# Reading an antibody interface on an excisionase-family DNA binding domain

The starting design is an antibody Fv modelled against a DNA binding domain of the excisionase family. Its heavy-chain CDR-H3 loop lies across a target helix and the neighbouring strands, with support from CDR-H1, CDR-H2 and the light-chain CDR-L3. Every structure here, and every gain, loss or tie, is a computational estimate rather than a measurement.

Target: MDEKLLYRVSDVAACLSLSRTKVYELVRSGTLPSVRIGSTRRVRGADLAAYVDSLERVSAEVLAEAVVAR

Starting design: VH: QVQLQESGPGLVKPSETLSVTCTVSGGPIFAPNHNWGWIRQPPGKGLEWIGSINSFGFTNYNPSLKSRVTISVDTSKNQFSLKLSSVTAADTAVYYCAREYEEESLDWNKMDSILIDHWGQGTLVTVSS VL: DIQMTQSPSTLSASVGDSVTITCRASQSISDHLAWYQQKPGKAPKLLIYKASTLQSGVPSRFSGSGSGTEFTLTISSLQPDDFATYYCQQDLDTAFTFGQGTKLEIK

Folding the sequences together gives this model.
Amino acid sequence: MDEKLLYRVSDVAACLSLSRTKVYELVRSGTLPSVRIGSTRRVRGADLAAYVDSLERVSAEVLAEAVVAR
Amino acid sequence: QVQLQESGPGLVKPSETLSVTCTVSGGPIFAPNHNWGWIRQPPGKGLEWIGSINSFGFTNYNPSLKSRVTISVDTSKNQFSLKLSSVTAADTAVYYCAREYEEESLDWNKMDSILIDHWGQGTLVTVSS
Amino acid sequence: DIQMTQSPSTLSASVGDSVTITCRASQSISDHLAWYQQKPGKAPKLLIYKASTLQSGVPSRFSGSGSGTEFTLTISSLQPDDFATYYCQQDLDTAFTFGQGTKLEIK
Repeated sequence: MDEKLLYRVSDVAACLSLSRTKVYELVRSGTLPSVRIGSTRRVRGADLAAYVDSLERVSAEVLAEAVVAR
Repeated sequence: QVQLQESGPGLVKPSETLSVTCTVSGGPIFAPNHNWGWIRQPPGKGLEWIGSINSFGFTNYNPSLKSRVTISVDTSKNQFSLKLSSVTAADTAVYYCAREYEEESLDWNKMDSILIDHWGQGTLVTVSS
Repeated sequence: DIQMTQSPSTLSASVGDSVTITCRASQSISDHLAWYQQKPGKAPKLLIYKASTLQSGVPSRFSGSGSGTEFTLTISSLQPDDFATYYCQQDLDTAFTFGQGTKLEIK
């Protein structure tokens, strides 16, 4: 697997199949850490991988319970 | 200085795959903050963004076309290509290749802008039996 | 999908006039709006990005304004070279979408 060291926000959006707006929200909130190199904003590949690894899997049973409870 | 030129067959039969290649000159295709895109325009109609690819192979596709679109880059030839499968008469259009430039914002609270600042001359592709 | 709607569809004016073209987004796009000029048989040319920033080499008689959902392109003191079709485009999210165009014709 070819792992990149630094990603643009637009690269992250394409990679995760999310909108740029959503990735920007994640970056702005600190949920997805980012770095600045001069005037450029980047996401470290390690932080991107850690973010993906932190996501909870959602099962059909969990979704059905959540719908009923609300 | 960057120049873009489309090439490919001008006529494609229905149900076949439309293929257009863009040759980039005046600069390397692998460059920071650049994406390479395709836009089409049916005769007498408006502009429709098809998708883009960066030099790392990450793609974004228009959801309305996504199931039929493949965009690829050949860095050794300094080219990128569009394939659109299962074409119909509705896919008859002038196809433009273009450079998408990301202008980075210094303001941490603002998103970067994406500018389509260089366009090829366009090539008409007609879908006809 | 963010829909972009331009008005008017066609605009007639004379050399020396000032004209305004309006673009509306179906949801807020902040200042993520660009304007393009296209002449018959030619590719579009970027005029303005970030709603109001003039692209290098574009005459100062072109100006843009707006934020959120409503945007305008103003061309002051029209020249013969300005009779063309104009498109707005949002770059907030993919898919990038264009307005349907405004044809500026000589009266």

Numbering runs sequentially along each chain, without an antibody numbering scheme.

Heavy-chain N35 and E102 meet target R8, while heavy-chain N33 and E104 meet target R42. Heavy-chain F58 rests against target Y7, D11, A14 and C15, W108 against R36 and R41, and M111 against R20, T21 and Y24. Light-chain residues 91 to 93 hydrogen-bond to target R20. This design is the initial running best.

## 1. Heavy-chain E104->D

In CDR-H3, E104 lies against target T40 and forms a salt bridge with R42. Is the E104->D variant predicted to show enhanced affinity over the running best?

Result: No, comparable. Aspartate keeps both contacts and adds a hydrogen bond to T40. The shorter acid apparently serves just as well, and glutamate stays.

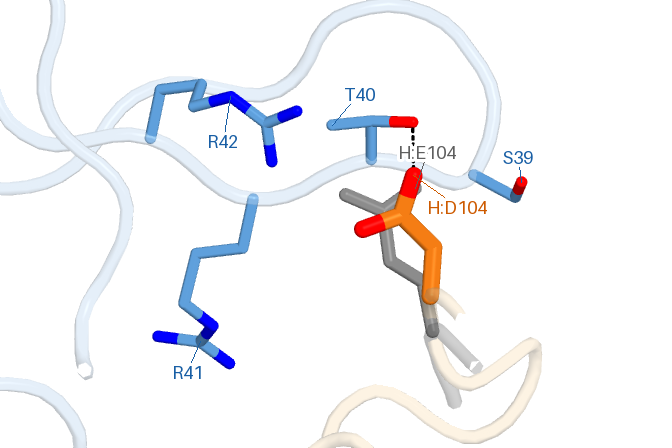
Heavy-chain E104->D beside target T40 and R42, with the old side chain gray, the new one orange and target residues blue. These views use one predicted model apiece and draw its polar contacts as dashes; the text follows the consensus of the predictions, so the two can differ.

## 2. Heavy-chain E102->G

E102, also in CDR-H3, forms a salt bridge with target R8 and a hydrogen bond with S10. Pick the word for the E102->G variant's predicted binding: stronger or weaker?

Result: Much weaker, and the change is dropped. The complex cannot be modelled reliably, so its contacts are unknown. Glycine removes the carboxylate and frees the backbone, and either could be responsible.

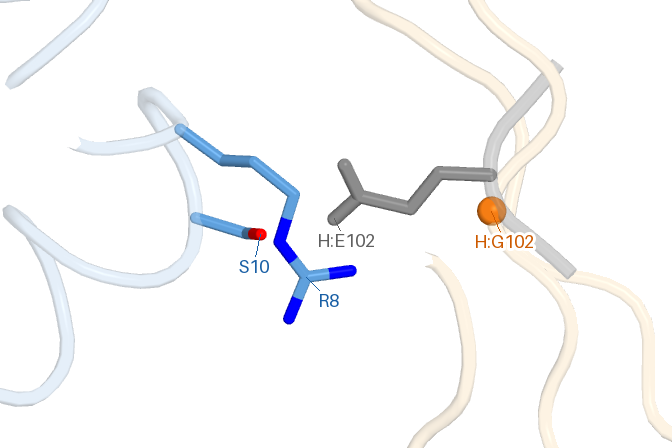
Heavy-chain E102->G with target R8 and S10.

## 3. Heavy-chain S105->Q + D107->A + D112->E

Within CDR-H3, S105 grazes target S39, D107 has no lasting contact, and D112 makes a backbone hydrogen bond with R20. Do these changes damage predicted binding?

Result: They don't; binding is stable. Q105 gains a backbone hydrogen bond with target R36, and A107 with R36 and R41. E112 keeps its bond and forms a salt bridge with R41. Heavy-chain E104, however, trades its R42 salt bridge for contacts with S39, and W108 stops packing against R41. Gains and losses may cancel, and the set is left behind.

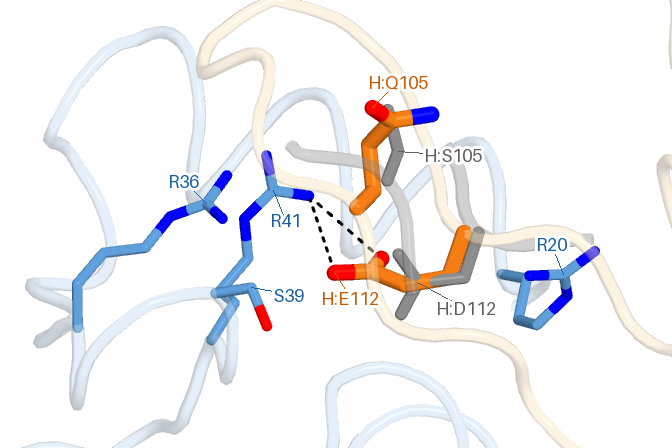
Heavy-chain D112->E and S105->Q with target R20, R36, S39 and R41.

## 4. Light-chain L92->D

L92, in CDR-L3, makes a backbone hydrogen bond with target R20. What is the predicted effect of L92->D on binding?

Result: Negative, so leucine stays. No dependable binding geometry emerges. An acid near an arginine sounds attractive, but this one falls between light-chain D91 and D93, where crowded negative charge may disturb the loop.

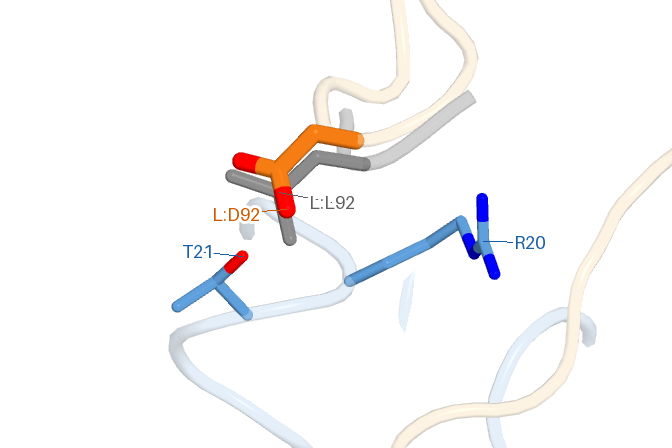
Light-chain L92->D with target R20 and T21.

## 5. Heavy-chain N60->F

N60, in CDR-H2, only brushes the helical target residue A14. Does N60->F enhance predicted affinity?

Result: No, it is comparable. The ring settles against A14 and heavy-chain F58 reaches target M1, but heavy-chain N35 loses its hydrogen bond to R8. The added packing seems to bring no net benefit and is not kept.

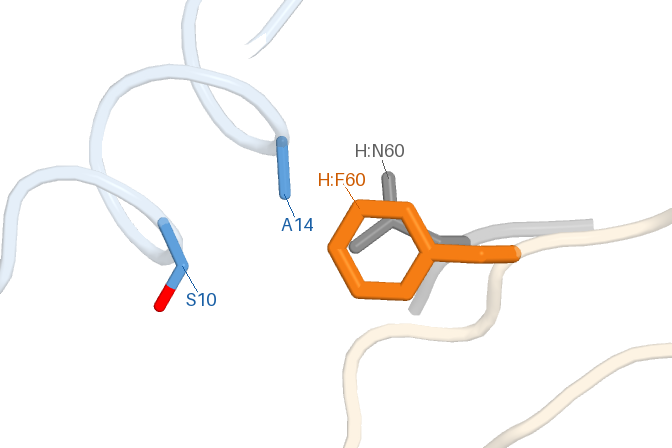
Heavy-chain N60->F with target S10 and A14.

## 6. Heavy-chain L106->K

L106, in CDR-H3, leans on S39 in a target loop. Is the L106->K variant predicted to bind more strongly or more weakly?

Result: Neither; about equal, and leucine remains. Lysine hardly reaches S39, while heavy-chain W108 gains packing against T40. Leucine's contact with this small polar residue probably contributes little.

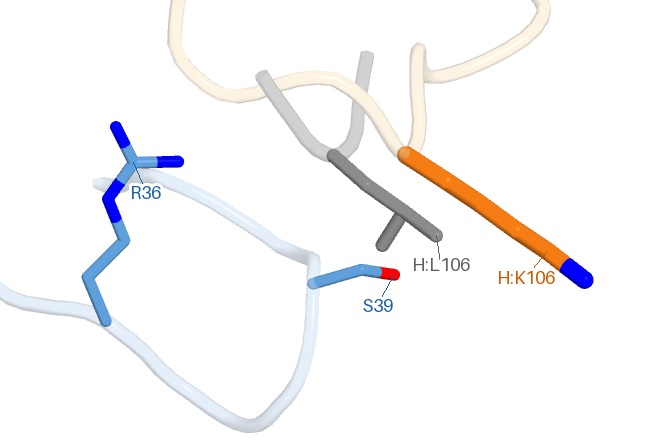
Heavy-chain L106->K with target R36 and S39.

## 7. Heavy-chain N33->E

N33, in CDR-H1, hydrogen-bonds to target R42. Assess whether N33->E damages predicted binding.

Result: It doesn't; binding holds steady. The hydrogen bond becomes a salt bridge, and heavy-chain P32 gains a backbone hydrogen bond with R8. Since heavy-chain E104 already pairs with R42, another acid may add little. Asparagine stays.

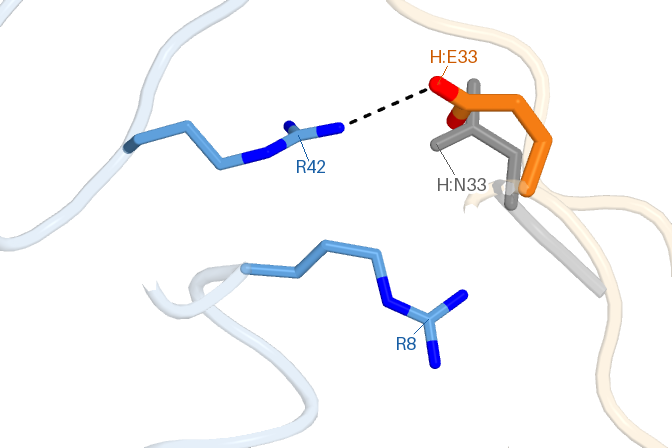
Heavy-chain N33->E with target R8 and R42.

## 8. Heavy-chain K110->R

K110, in CDR-H3, meets target Y24 through a backbone hydrogen bond. How does K110->R affect predicted binding?

Result: Neutral. Arginine preserves both the charge and the bond, and a backbone contact plausibly cares little about such a swap. The running best stands.

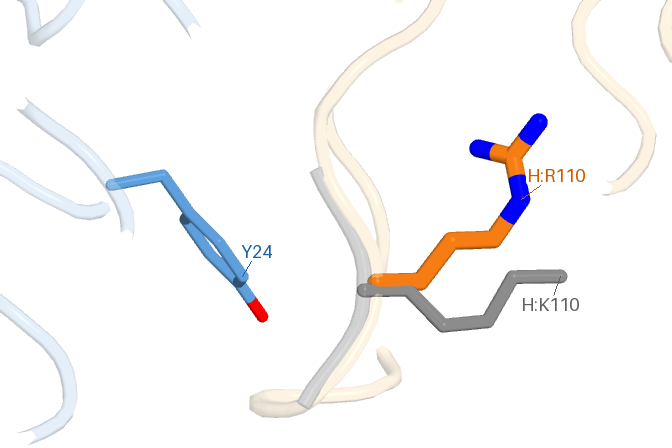
Heavy-chain K110->R with target Y24.

## 9. Heavy-chain N54->R

N54, in CDR-H2, hydrogen-bonds to target D11. Is the N54->R variant expected to have greater affinity than the running best?

Result: No, comparable, and it is set aside. Arginine forms a salt bridge with D11, hydrogen-bonds to S10 and lies against both. It also approaches the positive target R8, and light-chain D93 loses its bond to the T21 backbone. Those costs may offset the new attraction.

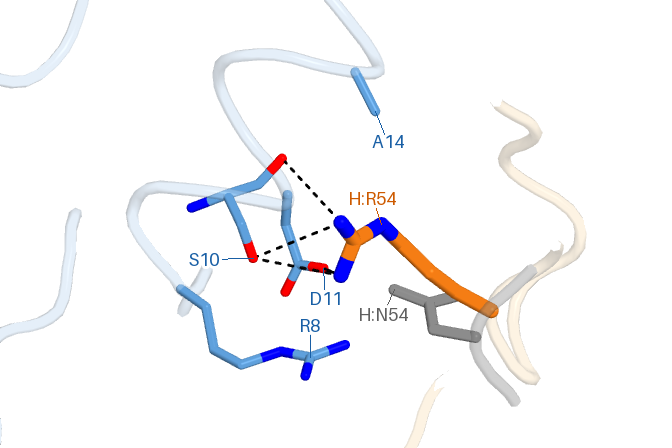
Heavy-chain N54->R with target R8, S10, D11 and A14.

## 10. Heavy-chain E104->W

We return to E104, which touches target T40 and pairs with R42. Which word fits the E104->W variant's predicted binding: stronger or weaker?

Result: Far weaker. The variant has no trustworthy placement on the target and is discarded. Aspartate is tolerated here and tryptophan is not, which suggests a need for negative charge, modest size or both.

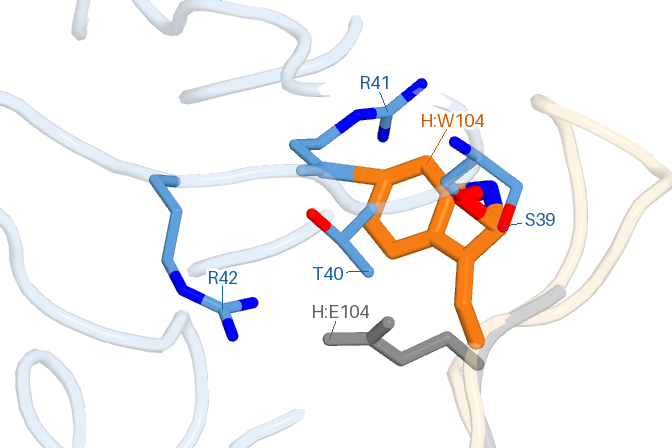
Heavy-chain E104->W with target S39, T40, R41 and R42.

## 11. Heavy-chain N35->D

N35, in CDR-H1, hydrogen-bonds to R8 in a target loop. Does N35->D harm predicted binding?

Result: It doesn't; binding improves, and this variant becomes the running best. Aspartate forms a salt bridge with R8, although it also sits near the negative target D11. Heavy-chain E102 gains a salt bridge with R20, and M111 loses its packing against T21. Adding charge with almost no change in shape likely strengthens an already well-placed contact.

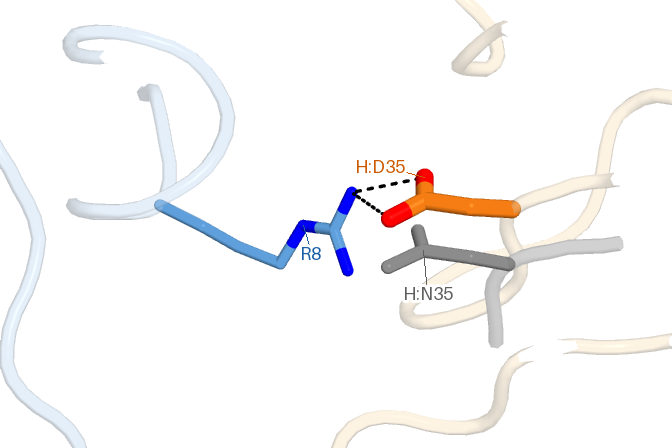
Heavy-chain N35->D with target R8.

## 12. Heavy-chain N60->D

N60 still makes only glancing contact with target A14. What effect is N60->D predicted to have on binding?

Result: Neutral, so it is not adopted. Aspartate holds no lasting contact. In heavy-chain CDR-H3, backbone bonds to target Y24 shift from residues 108 to 110 over to D112, N109 bonds to R28, and M111 regains T21. With phenylalanine and aspartate both tolerated, position 60 looks peripheral.

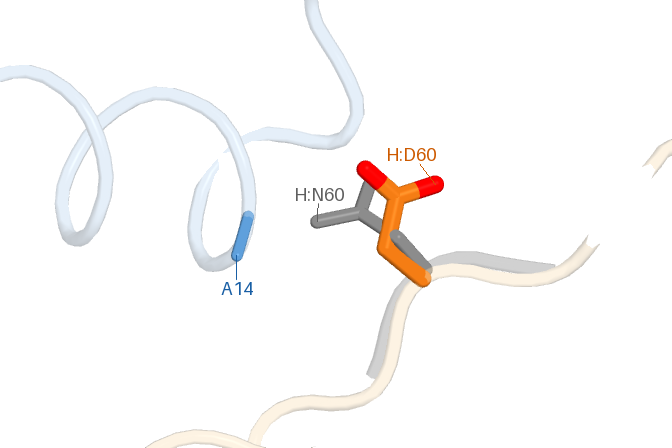
Heavy-chain N60->D with target A14.

## 13. Heavy-chain L106->F + W108->M + light-chain D93->N

Heavy-chain L106 now just skims target S39. W108 lies against R36 and R41 and makes backbone hydrogen bonds with Y24 and R41. Light-chain D93 hydrogen-bonds to T21 and to the backbone of R20 and T21. Does this variant show enhanced predicted affinity?

Result: No, comparable, and none of it carries forward. F106 rests on S39, M108 keeps the tryptophan's contacts except the R41 packing, and N93 preserves the hydrogen bonds. Heavy-chain M111 regains T21. Most interactions survive, which may explain the tie, though individual effects cannot be separated.

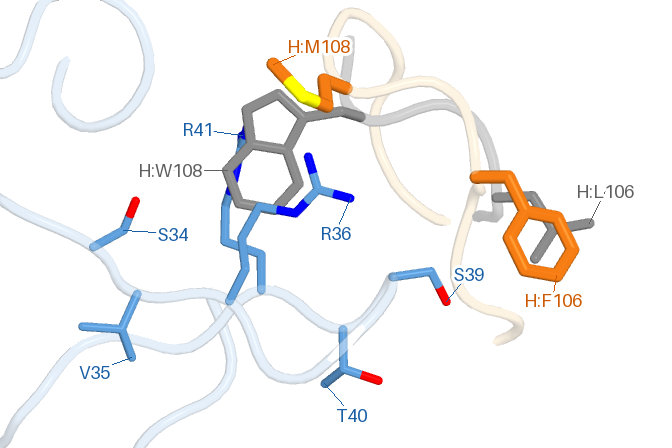
Heavy-chain W108->M and L106->F with target R36, S39, T40 and R41.

## 14. Heavy-chain N109->M

In the running best, N109 of CDR-H3 makes a backbone hydrogen bond with target Y24. Is predicted binding stronger or weaker with N109->M?

Result: Neither; about equal. The bond persists, probably because it does not need the asparagine side chain. Heavy-chain E102 loses its R20 salt bridge at no evident cost. Asparagine is retained.

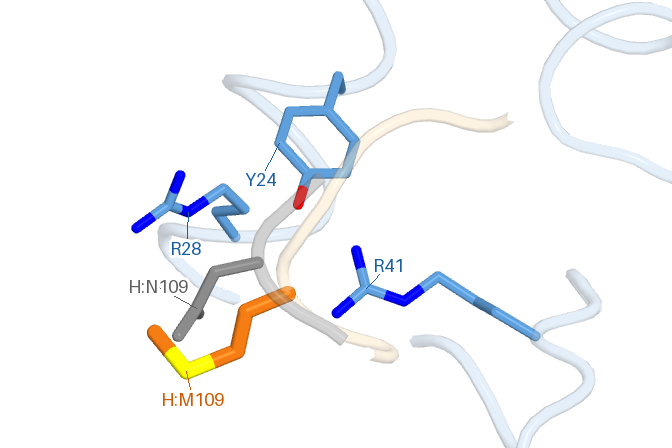
Heavy-chain N109->M with target Y24, R28 and R41.

## 15. Heavy-chain E103->P + L106->A + D112->N

In CDR-H3, E103 has no persistent target contact, L106 grazes S39, and D112 makes a backbone hydrogen bond with R20. Assess whether this combination damages predicted binding.

Result: It doesn't; binding improves, and all three changes enter the running best. P103 stays clear of the target, A106 still grazes S39, and N112 makes backbone bonds with both R20 and Y24. Heavy-chain W108 gains packing against S39 and T40, and N109 a backbone bond with R28. Lost are the heavy-chain E102 salt bridge with R20, an E104 hydrogen bond with T40 and the W108 bond with Y24.

Proline may stiffen the loop, and removing two acids may ease repulsion within it, but no change can be credited individually.

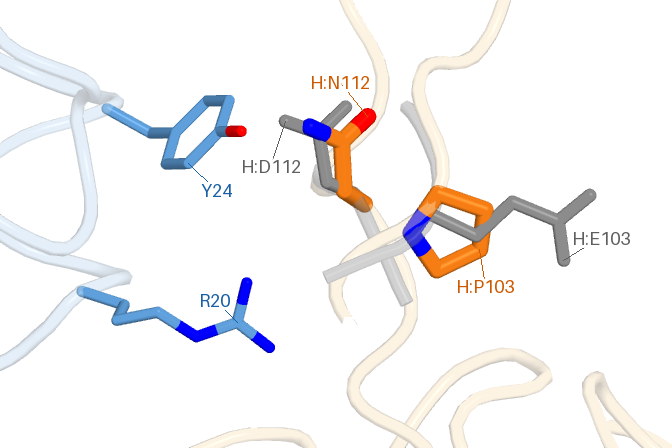
Heavy-chain D112->N and E103->P with target R20 and Y24.

## 16. Heavy-chain S55->K

S55, in CDR-H2, makes no sustained contact with the target. What is the predicted effect of S55->K?

Result: Positive, and the change is kept. Lysine makes no sustained contact either. Heavy-chain F56 shifts from target K4 to L5, F58 gains packing against Y7, and W108 loses it against S39. The benefit may come indirectly through these aromatic neighbours, but the contacts do not clearly explain it.

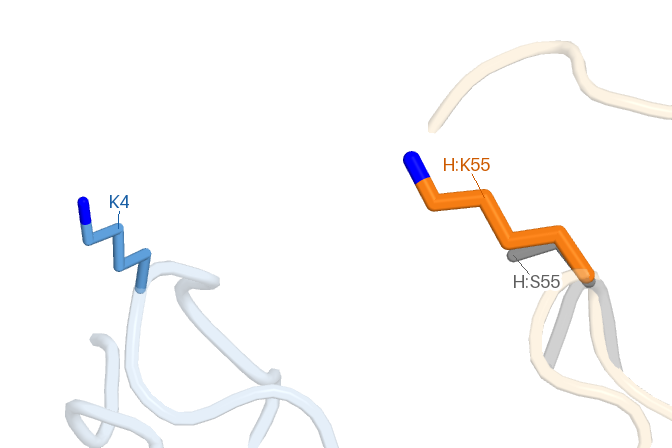
Heavy-chain S55->K with target K4.

## The best design and what this target wants

The best design overall carries heavy-chain N35->D + S55->K + E103->P + L106->A + D112->N. It is predicted to bind far better than the start, with a confidently modelled interface.

Final design: VH: QVQLQESGPGLVKPSETLSVTCTVSGGPIFAPNHDWGWIRQPPGKGLEWIGSINKFGFTNYNPSLKSRVTISVDTSKNQFSLKLSSVTAADTAVYYCAREYEPESADWNKMNSILIDHWGQGTLVTVSS VL: DIQMTQSPSTLSASVGDSVTITCRASQSISDHLAWYQQKPGKAPKLLIYKASTLQSGVPSRFSGSGSGTEFTLTISSLQPDDFATYYCQQDLDTAFTFGQGTKLEIK

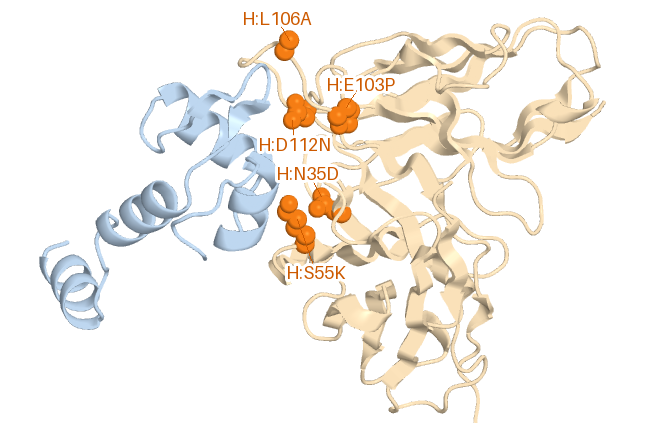
The whole final complex, with the target pale blue, the binder pale orange and side chains that differ from the start as orange spheres.

The predictions favor compact or flexible acids facing target R8 and R42: aspartate at heavy-chain 35, glutamate at 102, and either at 104. Extra salt bridges alone are not enough, as the ties at heavy-chain 33 and 54 show, where asparagine suffices.

Large hydrophobic side chains supply the modelled packing. Heavy-chain F56 and F58 cover the patch around target Y7 and D11, W108 lies against R36 and R41, and M111 and I114 meet R20. Of these, only W108 is varied, and only in combination. Hydrogen bonds involving backbone atoms tie CDR-H3 and light-chain 91 to 93 to the helix bearing target R20 and Y24.

The predictions also favor heavy-chain K55 and, as a set, P103, A106 and N112, while heavy-chain 60, 106, 109 and 110 accept the substitutions tried. They argue against glycine at heavy-chain 102, tryptophan at heavy-chain 104 and aspartate at light-chain 92.